The target is the cellulose biosynthesis protein BcsS from Verrucomicrobiota.

Target sequence, possibly a single domain: MKPFPVFLIVLGTACPLLKSEVEEDIPYGIEAVTGLRSAYSYRGFELADSTLDFQLETEVTINNDLSLAAGGWIASELGGQFEEKTGFLELRTTLGDAFTASASIGYHGYSNSVIRSGFDISGTFTWYADTAWNFSTSIAHDCGAGGWHGELASHWYKRLSDDAFLSGKLGISGTEDYYGHSGFGDLNGRLSLTYNVNTMLSVTPFAGWSYELRHRDGNEIHAGVWLEVSF

Starting nanobody, numbered sequentially along the chain: QLQLVESGGGLVQAGGSLRLSCTASGFTTDMGWFRQGPGKEREFVASISWSGRSTYYADSVKGRFTISRDNAKNTLYLQMNSLKSEDTAVYYCAALREHYYRADIPHQYWGKGTRVTVSS

Co-folded model of the target and the binder:
Amino acid sequence: MKPFPVFLIVLGTACPLLKSEVEEDIPYGIEAVTGLRSAYSYRGFELADSTLDFQLETEVTINNDLSLAAGGWIASELGGQFEEKTGFLELRTTLGDAFTASASIGYHGYSNSVIRSGFDISGTFTWYADTAWNFSTSIAHDCGAGGWHGELASHWYKRLSDDAFLSGKLGISGTEDYYGHSGFGDLNGRLSLTYNVNTMLSVTPFAGWSYELRHRDGNEIHAGVWLEVSF
Amino acid sequence: QLQLVESGGGLVQAGGSLRLSCTASGFTTDMGWFRQGPGKEREFVASISWSGRSTYYADSVKGRFTISRDNAKNTLYLQMNSLKSEDTAVYYCAALREHYYRADIPHQYWGKGTRVTVSS
């Protein structure tokens, strides 16, 4: 199914506008992202080569500290048989001036994949340490894997111009009974450059990598581009 | 979507002052002000980091404008002093926010703008 143009139009027109009784009520919106990359990895597993992806997300801001997001992610291998269809629901909150936390539940549906479909329950805690840096820790129970996945990550951001910024991620993961493995998982990262074409549209070329820390196989480097529309 | 609502625009005489506000509907990291004058492209005015400790200003406003934020209120401010006719523009609030699901790229959100007119 290649619904990108139609999907964006339909989702743009189908987004419910929640309005409260007052001007400072609960806002919401839609973000749609599609992209192409030379390889697709997830939690240290290389799932596909050239991959077309699409994500749709809507978020309702409940109050100054709390929001609820829901969405879906689809990934399809070009010239291959891998497919993913994932839906999620995520509660997001701020904690004081410098921290955020989130909790999510999702269902990851995989076809022709080295990993199994299943529910995933996860939580993330993020410390916004200073100007350009934040640091996160996340833990997930992946019912497909039958175990736990955790990650510590550092995130970096630098504005280059009115319309462009650079961002980076470096993460290290660990597992407990995750597809039968316990210990270190991978060292992963991404470097990306976002260009804002206008107030609704951005383009983000990126390069990413994943290095397995316990196995010699599964290392990869990839490049891709995302196109994002926000309504 | 994160909503950004600007206020505080209006008509002011040259040499005067205005204070703009922008209230965000949720958490943001970097925030800033941009402006678009009549017949011109949108331009950067000022930005401030999440902590409030790093500020940046366009050369045209340095020494006259002061950006600040109150994270407890999710509100960004721009104090504009010694206004000039060249400062006449629609001023837009902007904020940066990261998404943490699969397509977790940073995204910049925009307000609808507030008009500032400086009469000479």
């Amino acid at each position: 199914m290649k619904p990108f143009p139609v999907f964006l139009i339909v989702l743009g027109t189908a987004c419910p506008l929640l309005k409260s009784e007052v001007e400072e009520d609960i806002p919401y919106g839609i973000e749609a992202v599609t992209g192409l990359r030379s390889a697709y990895s997830y939690r240290g597993f290389e799932l596909a080569d050239s991959t077309l992806d699409f994500q749709l997300e809507t978020e309702v801001t409940i109050n100054n500290d709390l929001s609820l997001a829901a969405g879906g992610w689809i990934a399809s291998e070009l010239g291959g048989q891998f497919e993913e269809k994932t839906g999620f629901l995520e509660l997001r909150t701020t904690l004081g001036d410098a921290f955020t936390a989130s909790a999510s539940i999702g269902y990851h549906g995989y076809s022709n994949s080295v990993i199994r479909s299943g529910f995933d329950i996860s939580g993330t805690f993020t410390w916004y340490a200073d100007t350009a840096w934040n640091f996160s820790t996340s833990i997930a129970h992946d019912c497909g894997a039958g175990g736990w996945h955790g990650e510590l990550a550092s995130h970096w951001y630098k504005r280059l111009s009115d319309d462009a910024f650079l961002s980076g991620k470096l993460g290290i993961s660990g597992t407990e009974d995750y597809y039968g493995h316990s210990g270190f998982g991978d060292l992963n990262g991404r470097l990306s450059l976002t260009y804002n074409v206008n107030t609704m549209l951005s383009v983000t070329p990126f390069a990413g990598w994943s290095y397995e820390l316990r196995h010699r196989d599964g290392n990869e480097i990839h490049a891709g581009v995302w196109l994002e529309v926000s309504f | 979507q994160l909503q950004l609502v600007e206020s505080g625009g209006g008509l002011v005489q040259a040499g005067g002052s205005l204070r703009l506000s922008c209230t965000a509907s949720g958490f943001t990291t970097d925030m800033g002000w941009f402006r678009q004058g009549p017949g011109k492209e949108r331009e950067f005015v000022a930005s401030i980091s999440w902590s409030g400790r790093s500020t940046y200003y366009a050369d045209s406003v340095k020494g006259r404008f002061t950006i600040s934020r109150d994270n407890a209120k999710n509100t960004l401010y721009l104090q504009m002093n010694s206004l000039k006719s060249e400062d006449t523009a629609v001023y837009y609030c902007a904020a940066l926010r990261e998404h943490y699901y699969r397509a977790d790229i940073p995204h910049q959100y925009w307000g609808k703008g507030t008009r500032v007119t400086v009469s000479s």

Every structure and effect reported here rests on computational prediction, not measurement.

In the first mutant, which changes binder Tyr100 to Arg and His107 to Arg, the predicted interaction with the target is strengthened. Tyr100 only grazes target Tyr128, whereas Arg100 forms salt bridges with target Glu31 and Glu228 and lies against Glu57. His107 hydrogen bonds to target Glu228; Arg107 makes a salt bridge there and adds hydrogen bonds to target Ser202, Ser230 and the Met200 backbone. Positive charge plausibly suits this acidic surface, although this mutant cannot separate the two contributions. It becomes the template, the best design so far, on which further mutations are made.

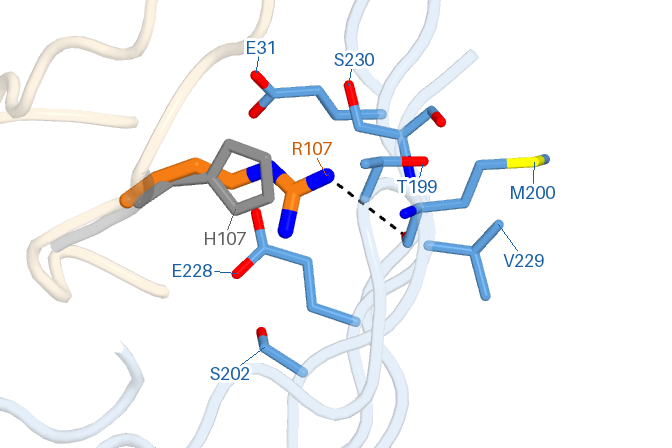
Binder His107 to Arg, with the old side chain in gray, the new one in orange, and target residues including Met200, Ser202, Glu228 and Ser230 in blue. Each close-up shows one of several predicted models, with close polar atoms joined by dashes; the text goes by what most predictions agree on, which may be fewer bonds.

Should binder Arg97 to Ser and Pro106 to Glu be made together, recognition of the target is expected to deteriorate. Ser97 gives up the salt bridge to target Glu59 and finds no lasting partner. Pro106 rests on target Ser167, while Glu106 contacts target Phe165 and makes a backbone hydrogen bond to Thr194. Either the lost charge pair or the loss of proline's rigidity could be responsible. Neither mutation is kept.

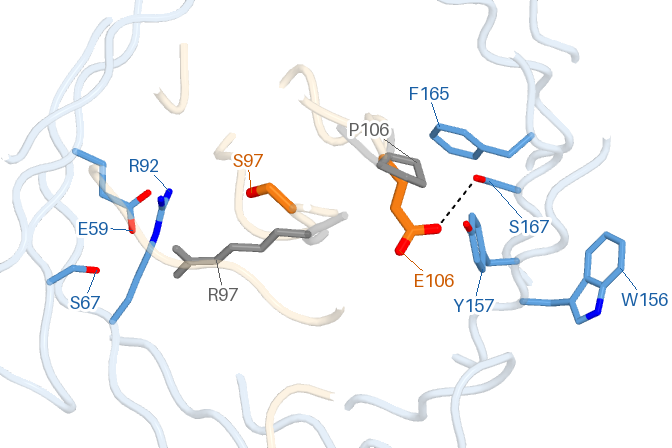
Binder Arg97 to Ser and Pro106 to Glu, with target Glu59, Arg92, Phe165 and Ser167.

Modelling the reversion of binder Arg100 to Tyr suggests essentially unchanged binding. The salt bridges from this position to target Glu31 and Glu228 disappear, and the tyrosine settles against target Arg92. These bridges therefore seem dispensable, which points to binder Arg107 as the main source of the earlier gain. The template retains Arg100.

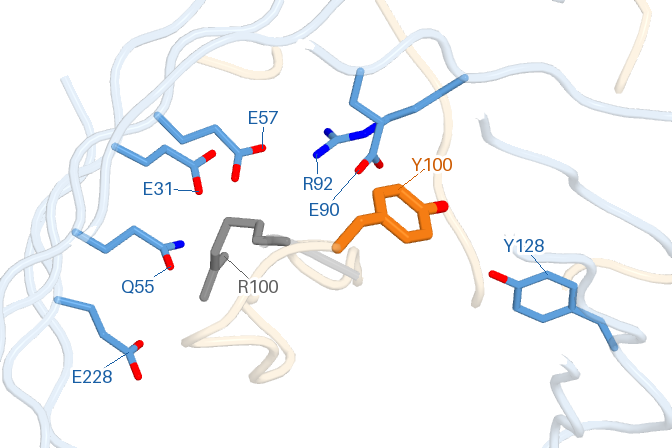
Binder Arg100 to Tyr, with target Glu31, Glu57, Arg92 and Glu228.

Calculations indicate that binder Tyr101 to Phe is roughly neutral toward complex formation. Removing the hydroxyl costs a hydrogen bond to target His108, but the ring stays on target Thr86 and Phe88 and also meets Gln55 and Trp73. Nearby, binder Arg107 exchanges its three hydrogen bonds for a salt bridge with target Glu31. The hydroxyl appears unnecessary, and the template is unchanged.

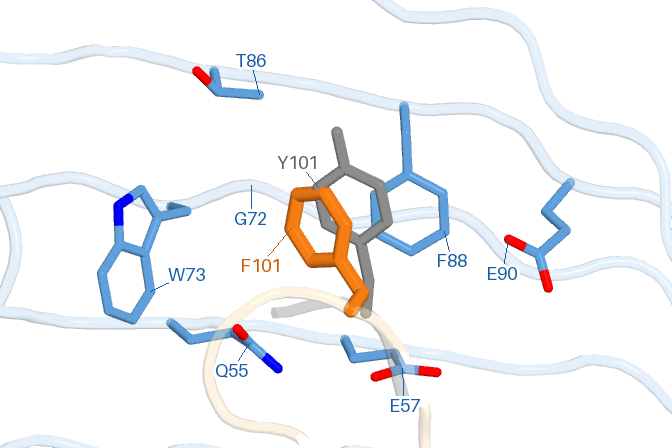
Binder Tyr101 to Phe, with target Gln55, Trp73, Thr86 and Phe88.

Once binder Ala103 to Gly and Arg107 to Ser are introduced, the predicted interaction weakens sharply. In the template, Ala103 sits against target Val33 and Trp226, and Arg107 pairs with target Glu228. The mutant cannot be placed reliably on the target, so its contacts offer no explanation. Removing a hydrophobic contact and a charge pair at once may be too costly. Both mutations are discarded.

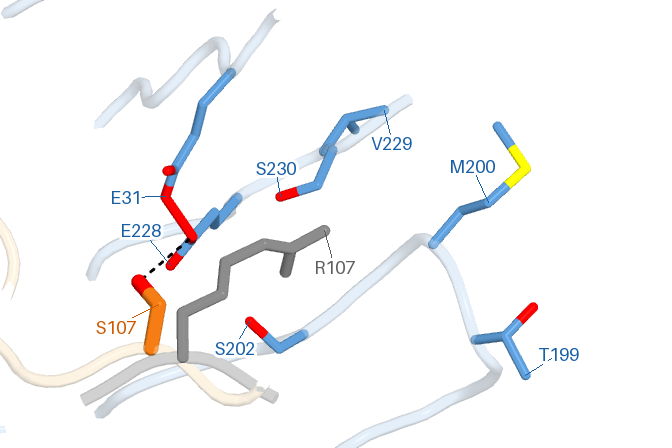
Binder Arg107 to Ser, with target Met200, Ser202, Glu228 and Ser230.

In the mutant combining binder Tyr101 to Phe with Ala103 to Gly, the modelled interaction is weakened. Phe101 again lies against target Gln55, Trp73 and Phe88. Gly103, however, leaves target Val33 and Trp226, and its backbone hydrogen bond moves from target Gln55 to Arg190. Because Phe101 alone is tolerated, the glycine is the likelier cause. The template stands.

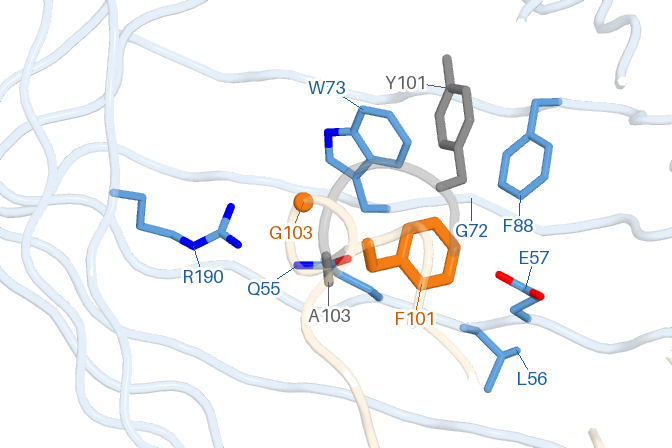
Binder Tyr101 to Phe and Ala103 to Gly, with target Gln55, Trp73, Phe88 and Arg190.

If binder Arg107 is changed to Pro, recognition of the target is predicted to decline. Proline only brushes target Glu31 and Glu228, replacing neither the salt bridge nor the hydrogen bonds of arginine. The result is consistent with a need for a long, positive side chain here, although proline may also distort the loop. Arg107 stays.

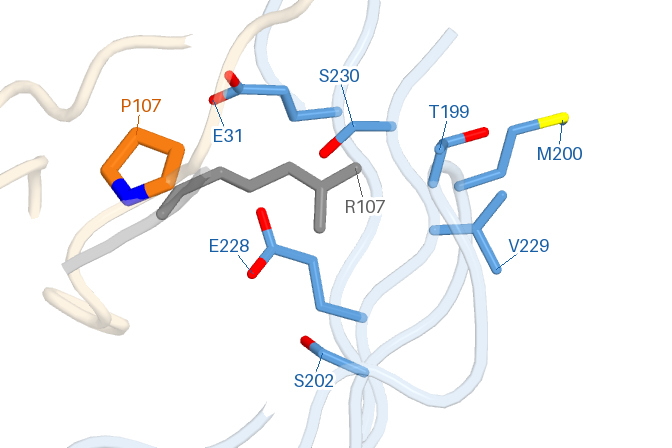
Binder Arg107 to Pro, with target Glu31, Ser202, Glu228 and Ser230.

Modelling binder His99 to Ser together with Tyr101 to Arg suggests little change in binding. His99 has only marginal contacts in this template, and Ser99 has no stable ones. Arg101 loses the tyrosine's hydrogen bonds but remains on target Phe88 and forms a salt bridge with Glu90, while approaching the like charge of target Arg92. These gains and losses may cancel. Neither mutation is carried forward.

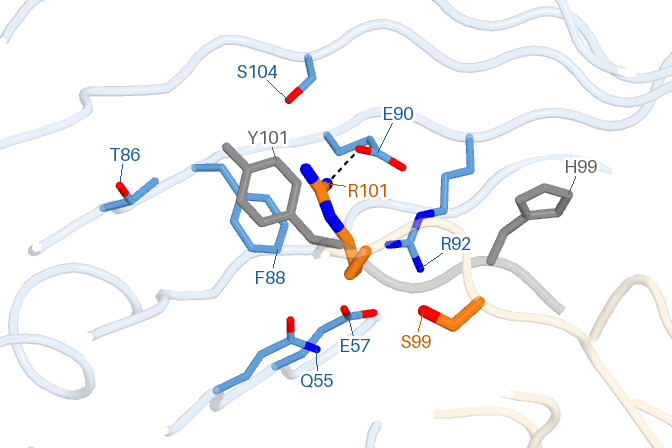
Binder His99 to Ser and Tyr101 to Arg, with target Phe88, Glu90 and Arg92.

According to the calculations, binder Leu96 to Phe neither favors nor disfavors complex formation appreciably. Both side chains lie against target Tyr157 and Phe165. This aromatic patch seems to accept either hydrophobic residue, with no evident benefit from the larger ring. The template keeps Leu96.

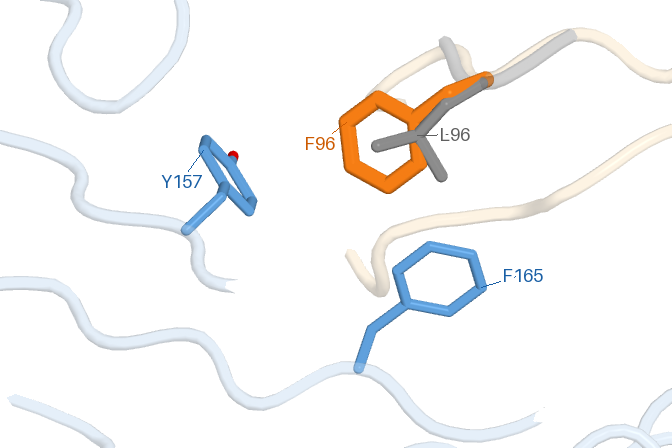
Binder Leu96 to Phe, with target Tyr157 and Phe165.

Once binder Ser47 to Tyr is introduced, the predicted interaction persists much as before. Ser47 has no consistent contact with the target, whereas tyrosine is long enough to hydrogen bond to target Tyr157. The new bond may do little more than replace bonds to water. The mutation is not adopted.

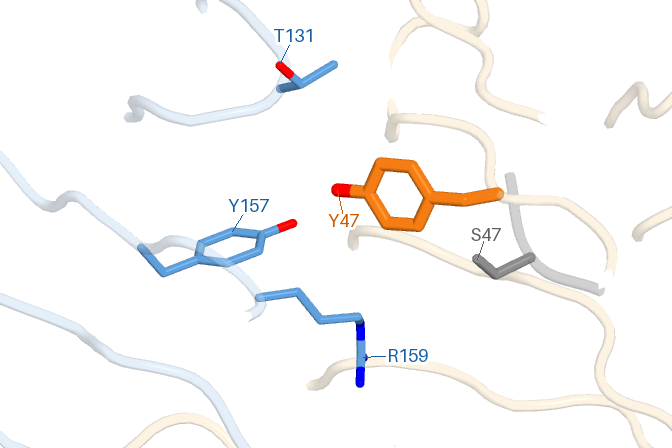
Binder Ser47 to Tyr, with target Thr131, Tyr157 and Arg159.

In the binder Arg102 to Lys mutant, the computed interaction is preserved. Lysine reproduces the arginine's salt bridge with target Glu84, its hydrogen bonds to Tyr40 and His108, and its packing against Tyr42 and Trp73. Either long, positive side chain appears to fit this site, where aromatic residues accompany an acidic one. Arg102 remains in the template.

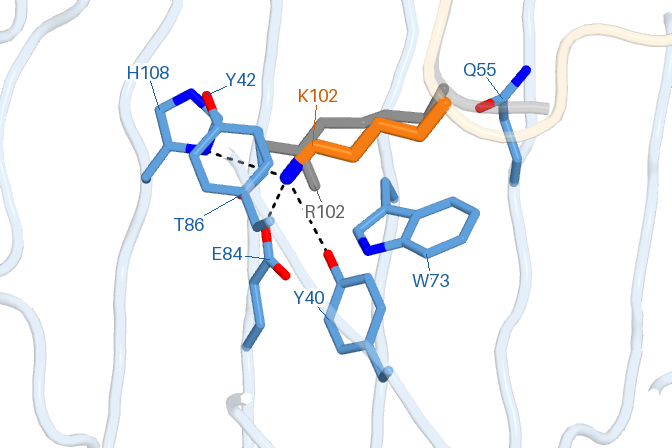
Binder Arg102 to Lys, with target Tyr40, Tyr42, Trp73, Glu84 and His108.

Should binder Ser51 to Tyr and Tyr101 to Ile be combined, recognition is expected to worsen. Tyr51 gains a contact with target Ala98 that serine lacks. Ile101 keeps target Phe88 but loses Gln55, Thr86 and His108, and the adjacent binder residues Arg102 and Ala103 also shed contacts. The branched isoleucine may unsettle the loop in a way that Phe and Arg do not, but an effect of Tyr51 cannot be excluded. Both mutations are dropped.

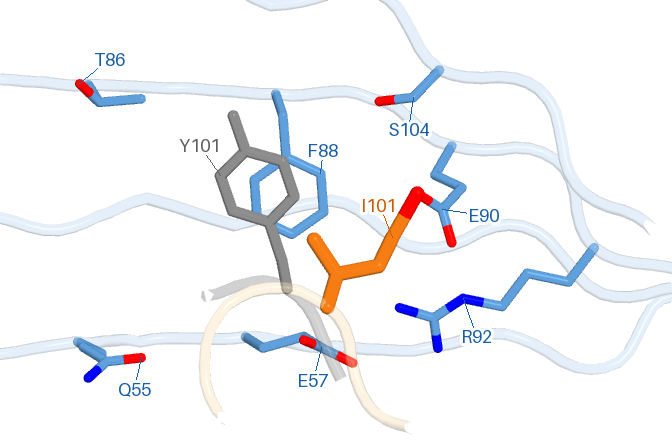
Binder Tyr101 to Ile, with target Gln55, Thr86 and Phe88.

Modelling binder Gln108 to Glu suggests better binding. Gln108 makes only glancing contacts, whereas Glu108 forms a salt bridge with target Arg159, hydrogen bonds to Tyr157 and Asn196, and rests against Phe165. The two side chains are nearly the same size, so the gain probably comes from the negative charge, which may draw the residue into position for its other contacts. This mutant becomes the template.

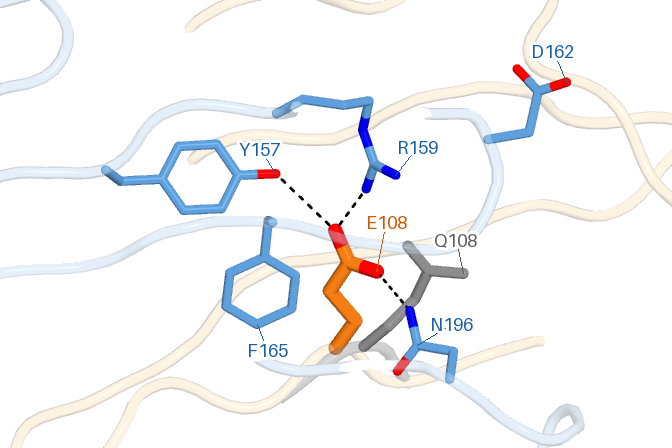
Binder Gln108 to Glu, with target Tyr157, Arg159, Phe165 and Asn196.

Calculations indicate that binder Ala103 to Gly, now made alone, strongly disfavors complex formation. Contact with target Val33 and Trp226 is again replaced by a backbone hydrogen bond to target Arg190. Binder His99 also loses the contacts it makes in this template with target Thr126, Asn134 and His155. The alanine methyl group probably seats the loop on a hydrophobic patch and restricts its flexibility, which would fit the poorer result of every mutant containing Gly103. Ala103 is retained.

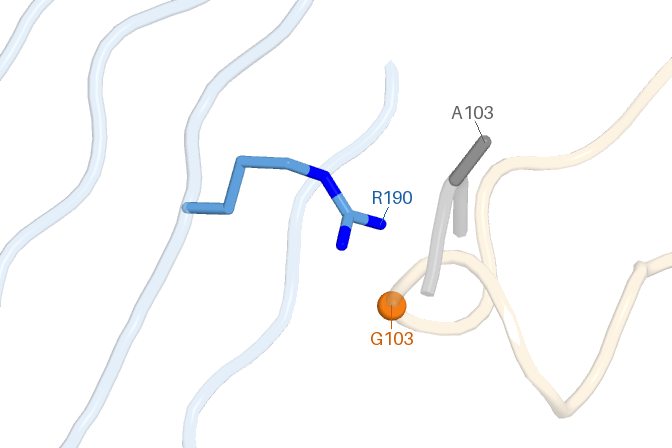
Binder Ala103 to Gly, with the old binder laid onto the new pose and target Arg190 drawn.

Once binder Trp50 to Phe is introduced, the predicted interaction strengthens. The smaller ring keeps contact with target Thr94, Asp97, Ala98, Thr100 and Tyr128, losing only Phe99. Binder Phe27 meanwhile moves from target Thr100 toward Asp65, Arg92 and Thr93. The contacts at position 50 do not themselves explain the gain, though a smaller ring may let its neighbours settle more favorably. This mutant becomes the template.

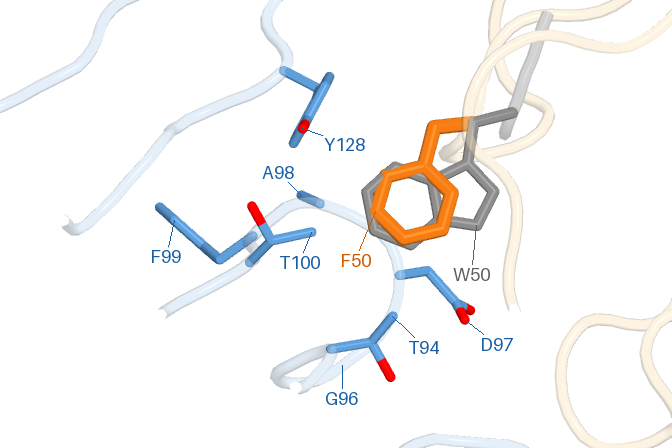
Binder Trp50 to Phe, with target Thr94, Asp97, Ala98, Phe99, Thr100 and Tyr128.

In the mutant that returns binder Phe50 to Trp and changes Arg102 to Phe, the modelled interaction is greatly weakened. Trp50 contacts target Asp97, Ala98 and Tyr128 but misses Thr94 and Thr100. Phe102 lies among target Trp73, Thr86, Phe88 and His108, without the salt bridge to Glu84 or the hydrogen bond to His108. Undoing the previous gain probably accounts for part of the decline, and the lost charge may add to it. The template is unchanged.

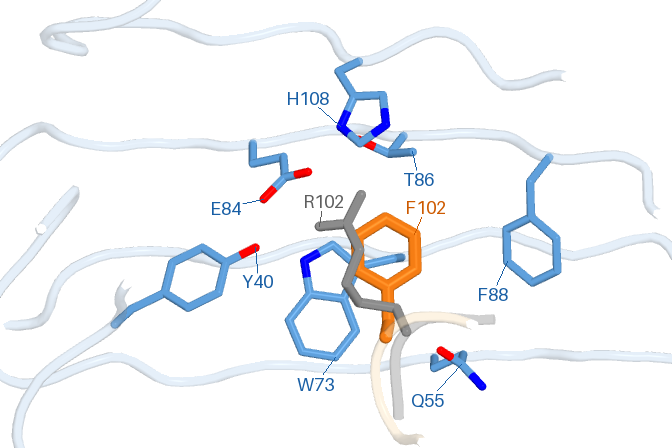
Binder Arg102 to Phe, with target Trp73, Glu84, Thr86, Phe88 and His108.

If binder Arg102 is changed to Ser, recognition of the target is predicted to deteriorate. Serine hydrogen bonds to target Gln55 but reaches none of the arginine's partners, target Tyr42, Trp73, Glu84 and His108. Together with the tolerance of lysine, this suggests that the site favors length combined with positive charge. Arg102 is kept.

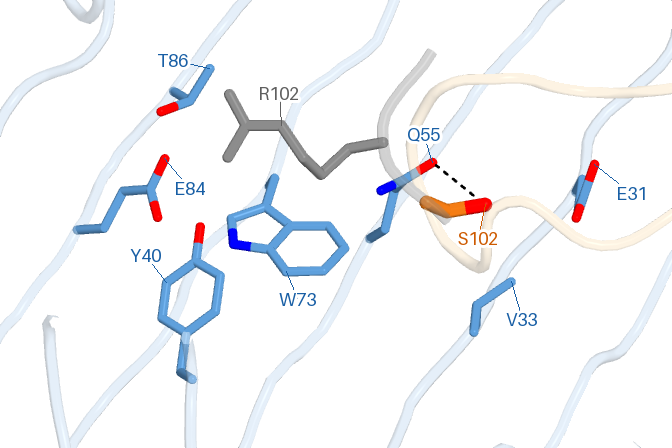
Binder Arg102 to Ser, with target Tyr40, Gln55, Trp73 and Glu84.

The best design overall carries Trp50 to Phe, Tyr100 to Arg, His107 to Arg and Gln108 to Glu. It is predicted to bind far better than the starting nanobody, and its interface is modelled with confidence.

Final sequence: QLQLVESGGGLVQAGGSLRLSCTASGFTTDMGWFRQGPGKEREFVASISFSGRSTYYADSVKGRFTISRDNAKNTLYLQMNSLKSEDTAVYYCAALREHRYRADIPREYWGKGTRVTVSS

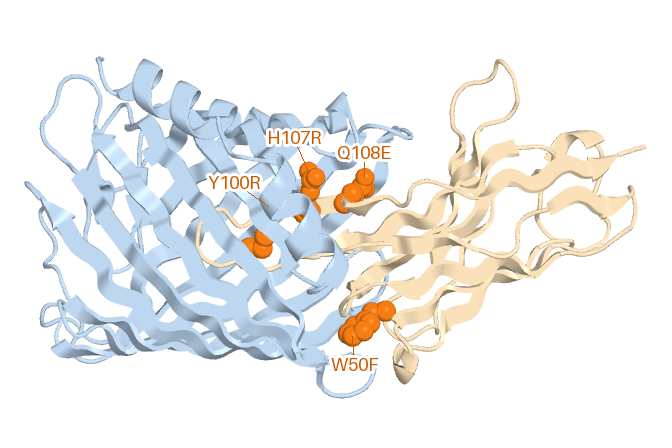
The whole final complex, with the target in pale blue, the binder in pale orange and the side chains that differ from the start as orange spheres.

The predictions favor a binder whose long loop matches specific charges on the target's strands: Arg or Lys at binder position 102 for target Glu84, Arg at 107 for target Glu228, and Glu at 108 for target Arg159. They also favor Ala at binder position 103, against target Val33 and Trp226, and Phe over Trp at position 50, beside target Ala98 and Tyr128. Other binder positions are more permissive, accepting Ser or Tyr at 47, Leu or Phe at 96, Arg or Tyr at 100, and Tyr or Phe at 101, where Arg is also tolerated alongside Ser99. An added hydrogen bond or salt bridge thus does not always improve predicted binding. The binder residues to avoid are Gly103, Ser102 and Pro107. Ser97, Glu106, Tyr51, Ile101, Phe102 and Ser107 also warrant caution, although each is disfavored only as part of a double mutant.